The surface this binder covers is made mostly of loops, with stretches of helix and strand alongside, and it mixes acidic side chains with nonpolar ones. It belongs to a PITH domain-containing protein from Pucciniales. The structures and binding effects described here all come from computation, not experiment.

Target: MANPHQHHSCCSHEAHNQDDHHIKPGEGNQDFLFSKIALDQVTGYNVEPNRPAKSCIKPWDDRMDDQQFTESDMDQQLIIQIPFTGSVKLRTVIIRTLPGQFRPTHAHLFANEPTLDFDTLESRKPTQILDIPETTEVVEFPVRVAKFSSVTSLSIFFNSTTPGADKSQVYFLGFKGEFTNLSRKPVIAIYEAQANPTDHQKIKGLNDSVNHAI

Starting binder, 65 residues with two helices: PEAEIKETKAQIRFYRQLLRELKREYKNANGGNKAYIEYRLRYVRLMIAILYYRLARLRAEAARQ

Every mutation is in the binder. Each mutant is compared with the baseline, the best design so far, beginning with this one.

## Mutant 1

Problem: What does K23→Q do in the binder's first helix?

Solution: Predicted binding is about the same. Glutamine loses lysine's salt bridge to target D119 but still hydrogen-bonds to the target's F118 backbone and rests against E122. The charge seems dispensable here.

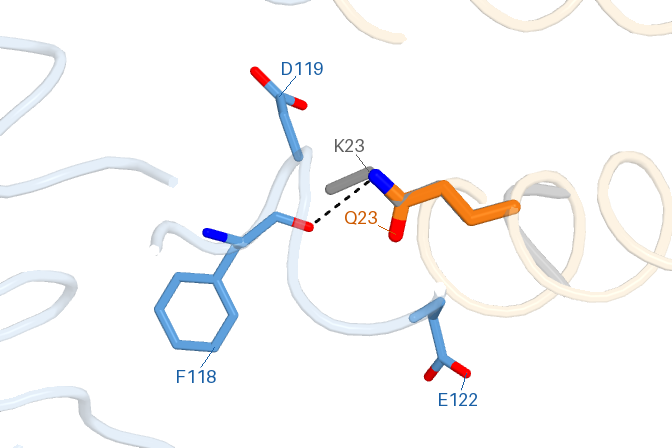
K23→Q beside target F118, D119 and E122, with the old side chain gray, the new one orange and target residues blue. Here and below, any dashes link polar atoms that lie close in one sampled model; the text goes by what most predictions agree on, which may be fewer bonds.

## Mutant 2

Problem: How does R13→Q, in the same helix, fare?

Solution: It is predicted to weaken binding. Arginine hydrogen-bonds to the backbone of target M74, whereas the mutant cannot be placed reliably. Losing a positive charge near target D73 and D75 may be the cause.

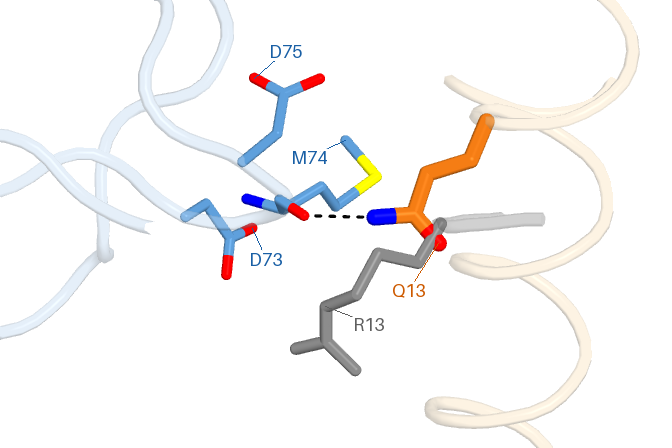
R13→Q near target D73, M74 and D75.

## Mutant 3

Problem: What follows from A49→E in the second helix?

Solution: The modelled interaction gets much weaker, with no dependable binding arrangement. Alanine has no steady target contact, so lost contacts cannot explain this. Possibly a larger, charged side chain fits poorly near target L206 and V210.

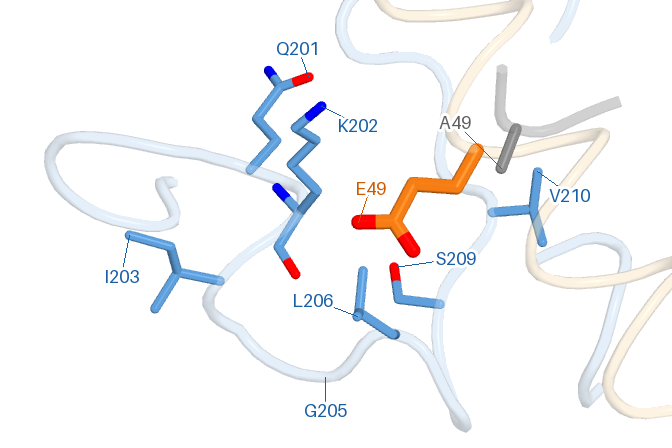
A49→E near target residues including L206, S209 and V210.

## Mutant 4

Problem: What happens with R16→T and R20→H together?

Solution: The pair scores below the baseline. Both arginines form salt bridges with target D75, and R16 also lies against target N46 and M74. Neither shorter replacement holds a contact, and the binder shifts. Their separate effects are unknown.

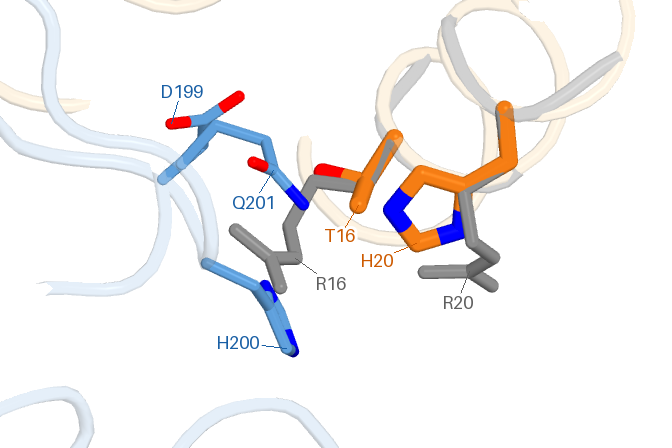
R16→T and R20→H with target D199, H200 and Q201.

## Mutant 5

Problem: How does R20→H fare alongside Y52→W in the second helix?

Solution: This mutant is predicted to bind worse, and its placement is uncertain. It replaces both an arginine paired with target D75 and a tyrosine resting on target M74. Lost charge, added bulk or both could be responsible.

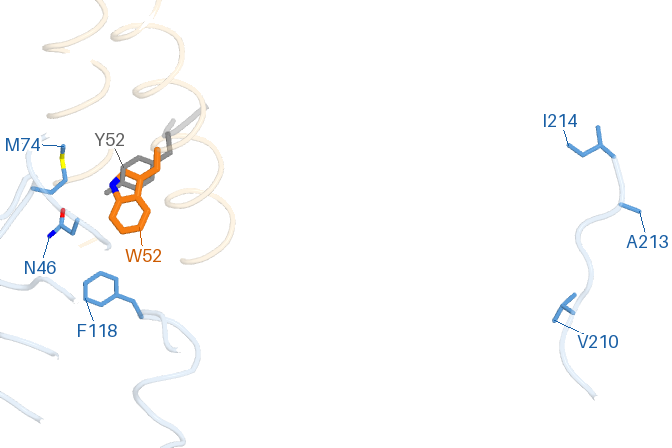
Y52→W near target M74, V210 and I214.

## Mutant 6

Problem: What do R13→K and L19→R do in the first helix?

Solution: Together they are predicted to strengthen binding. K13 stays positive but only grazes target M74 and D166. Where leucine brushed target D119, R19 hydrogen-bonds to the target's I214 backbone. The binder shifts, and its K23 gains a hydrogen bond to the target's D119 backbone. Neither mutation can be credited alone, and both enter the baseline.

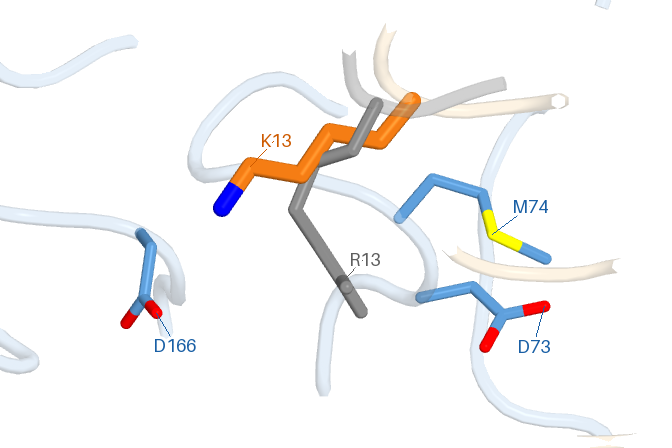
R13→K near target D73, M74 and D166.

## Mutant 7

Problem: What is the effect of I12→L in the first helix?

Solution: The mutant is predicted to bind more tightly and becomes the baseline. Both side chains nestle against target M74, while binder R20 loses its salt bridge to target D75 and binder Y52 leaves M74. These contacts do not explain the gain, though leucine generally suits a helix better.

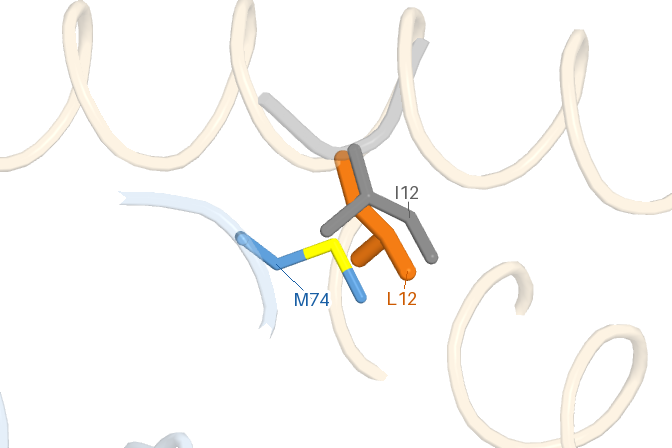
I12→L beside target M74.

## Mutant 8

Problem: How does R59→Y in the second helix compare?

Solution: It scores far below the baseline, despite added contacts from binder R19 and R20. Tyrosine still lies against target P49, but a neutral hydrogen bond replaces the salt bridge to target D73. That suggests the charge pairing matters.

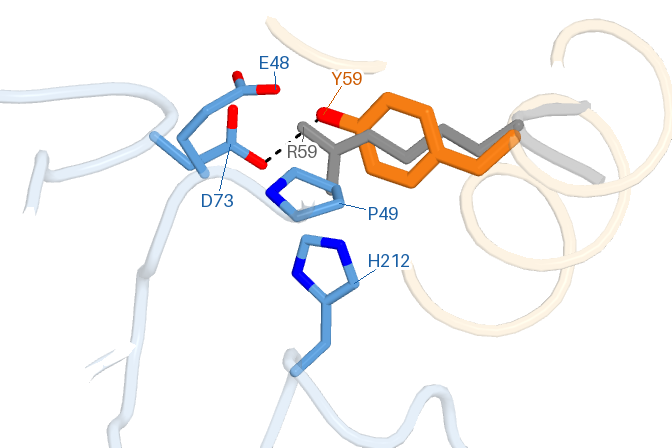
R59→Y near target E48, P49 and D73.

## Mutant 9

Problem: What does K23→Q do on the current baseline?

Solution: It scores about level. Glutamine keeps lysine's contact with target E122 and its hydrogen bond to the D119 backbone, adding one to the F118 backbone. Binder R19 gains a salt bridge to D119 as binder R16 leaves F118, so the changes may offset each other.

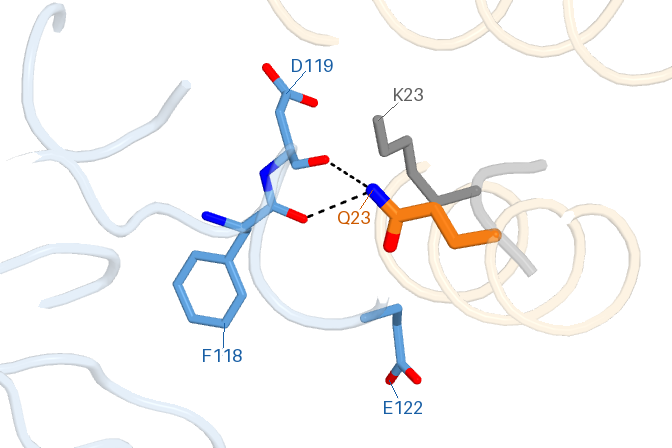
K23→Q beside target F118, D119 and E122.

## Mutant 10

Problem: What comes of combining K9→H and R20→I in the first helix?

Solution: The mutant is predicted to bind far more weakly and has no reliable placement. In the baseline, K9 pairs with target D73 and touches M74, while R20 now pairs with target E122 and hydrogen-bonds to Q77. Removing two positive charges facing acidic residues is a plausible cause.

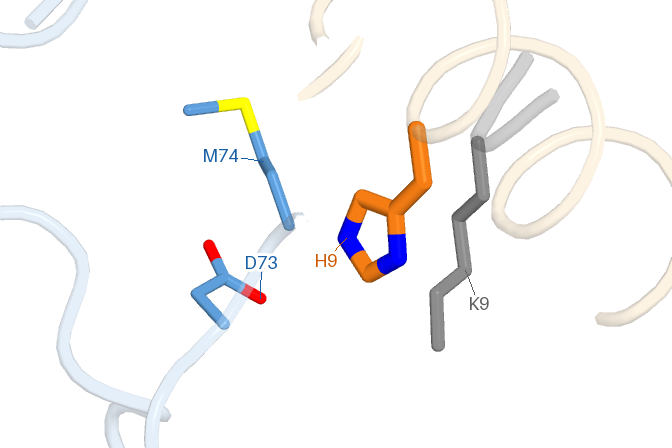
K9→H near target D73 and M74.

## Mutant 11

Problem: What does I48→L do in the second helix?

Solution: The modelled interaction hardly changes. Isoleucine only skims target I214 and leucine makes no steady contact, so there is apparently little to lose.

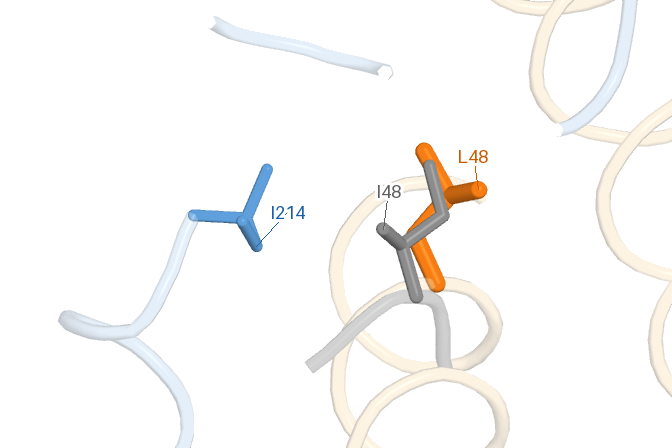
I48→L near target I214.

## Mutant 12

Problem: How does R59→H fare?

Solution: It is predicted to weaken binding sharply. Histidine, shorter and mostly neutral, keeps neither the salt bridge to target D73 nor the contact with P49. Together with the tyrosine result, this points to a need for a long, positive side chain.

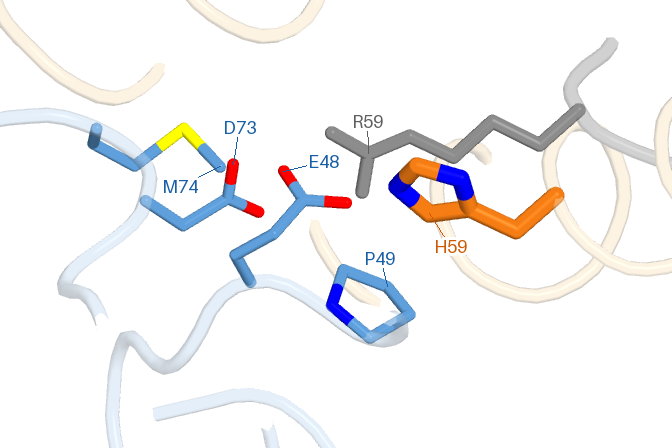
R59→H near target E48, P49, D73 and M74.

## Mutant 13

Problem: What is the effect of K9→P?

Solution: The modelled interaction gets far weaker, and the binder's position becomes uncertain. Proline cannot replace lysine's salt bridge to target D73, and the contact with target M74 is no longer assured. Proline also disrupts helices, so both charge and shape may contribute.

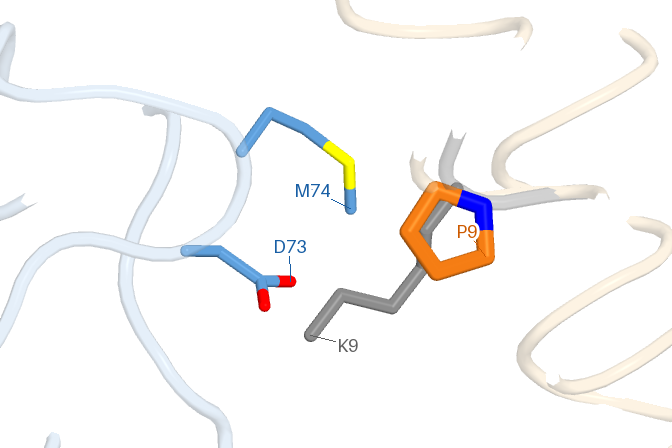
K9→P, overlaid on the baseline, near target D73 and M74.

## Mutant 14

Problem: What happens with R20→E?

Solution: The mutant is predicted to bind worse. Arginine's salt bridge to target E122 and hydrogen bond to Q77 give way to a faint touch on Q77, and the binder shifts. Binder K23 pairs with E122 instead, but glutamate is probably repelled by that acidic neighbor.

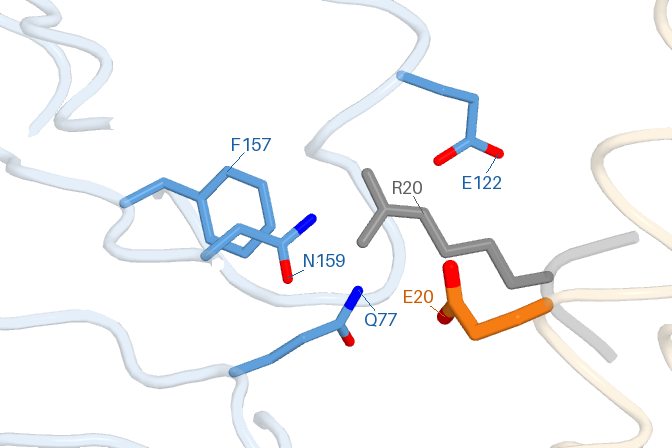
R20→E near target Q77, E122, F157 and N159.

## Mutant 15

Problem: How do L12→F and R20→I fare together?

Solution: They score far below the baseline. Phenylalanine still meets target M74, and isoleucine touches target E122 but forms no polar bond to it or Q77. The binder shifts, gaining some contacts while its R16 leaves target M74 and its R59 leaves target P49. Either the larger ring or the lost charge could contribute.

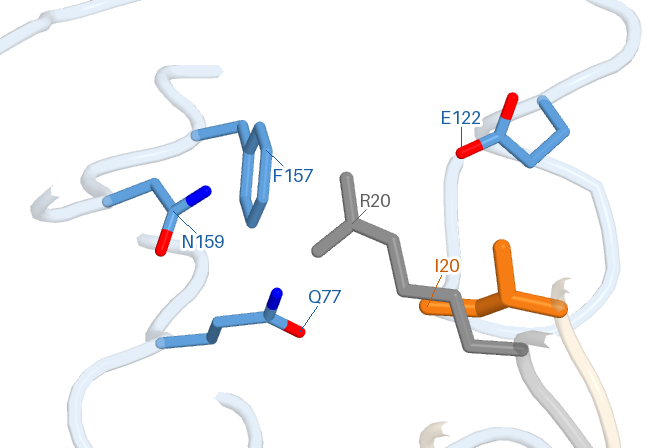
R20→I near target Q77, E122, F157 and N159.

## Mutant 16

Problem: What does Y52→F do?

Solution: It is predicted to strengthen binding and joins the baseline. Tyrosine rests on target I214, while phenylalanine reaches V210 too. Dropping the hydroxyl may let the ring settle better against these nonpolar residues. Binder R19, I48 and L55 also gain contacts with target N211, I214 and M74, respectively.

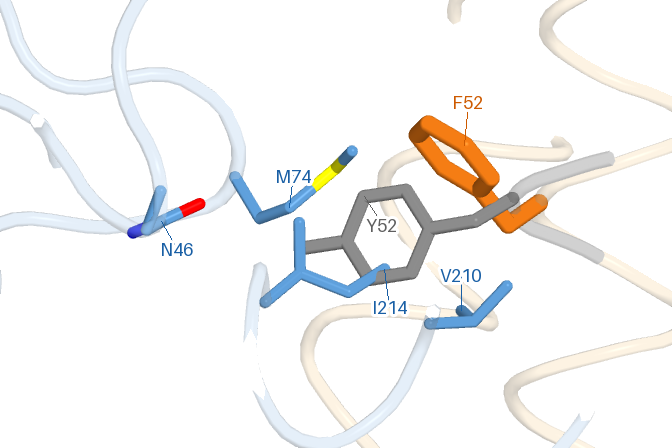
Y52→F near target N46, M74, V210 and I214.

## Mutant 17

Problem: What follows from F52→V?

Solution: The mutant is predicted to bind much more weakly, with no trustworthy placement. Valine is also nonpolar but is probably too small to span target V210 and I214 as phenylalanine does.

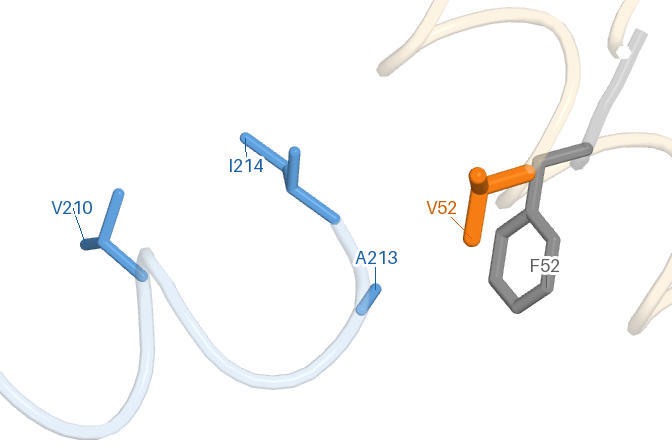
F52→V near target V210, A213 and I214.

## Mutant 18

Problem: How does K23→Q fare with F52 in place?

Solution: Predicted binding is essentially unchanged. Glutamine keeps the contacts with the target's D119 backbone and E122, and adds a hydrogen bond to its F118 backbone. As the binder shifts, its R19 trades target N211 for D119 and its F52 leaves target V210. The baseline retains lysine.

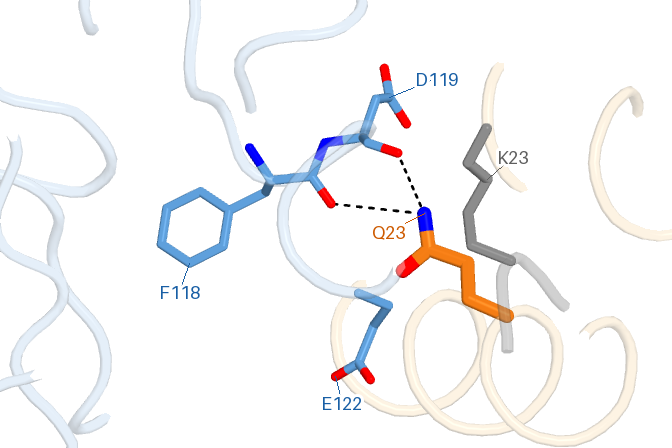
K23→Q beside target F118, D119 and E122.

## The resulting design

The best design carries I12→L, R13→K, L19→R and Y52→F. It is predicted to bind far better than the starting binder, and its interface is modelled with confidence.

Final binder: PEAEIKETKAQLKFYRQLRRELKREYKNANGGNKAYIEYRLRYVRLMIAILFYRLARLRAEAARQ

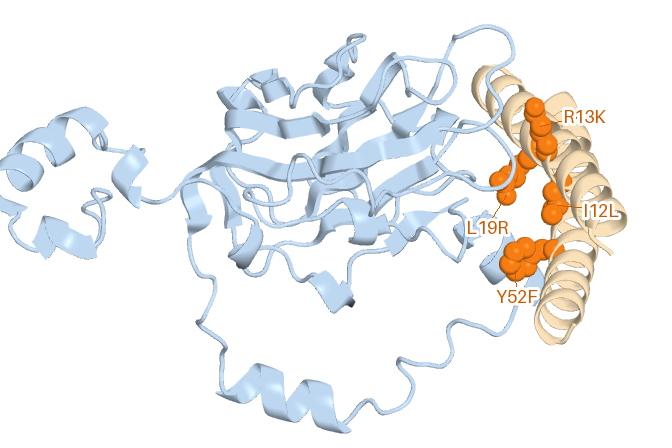
The final complex, with the target pale blue, the binder pale orange and side chains that differ from the start as orange spheres.

## What this target wants

The predictions favor long, positive side chains facing the target's acidic residues. Binder K9 and R59 pair with target D73, R16 with D75, and R20 with E122. The cleanest evidence comes from single mutations at 59 and 20. Lysine at 13 and arginine at 19 are favored as a pair, with R19 hydrogen-bonding to target N211 and I214.

They also favor well-fitted nonpolar side chains: leucine at binder position 12 against target M74, and phenylalanine at 52 against target V210 and I214. Binder position 23 accepts lysine or glutamine, and 48 accepts isoleucine or leucine.

The predictions argue against glutamate at binder positions 20 and 49, proline at 9, glutamine at 13, valine at 52, and tyrosine or histidine at 59.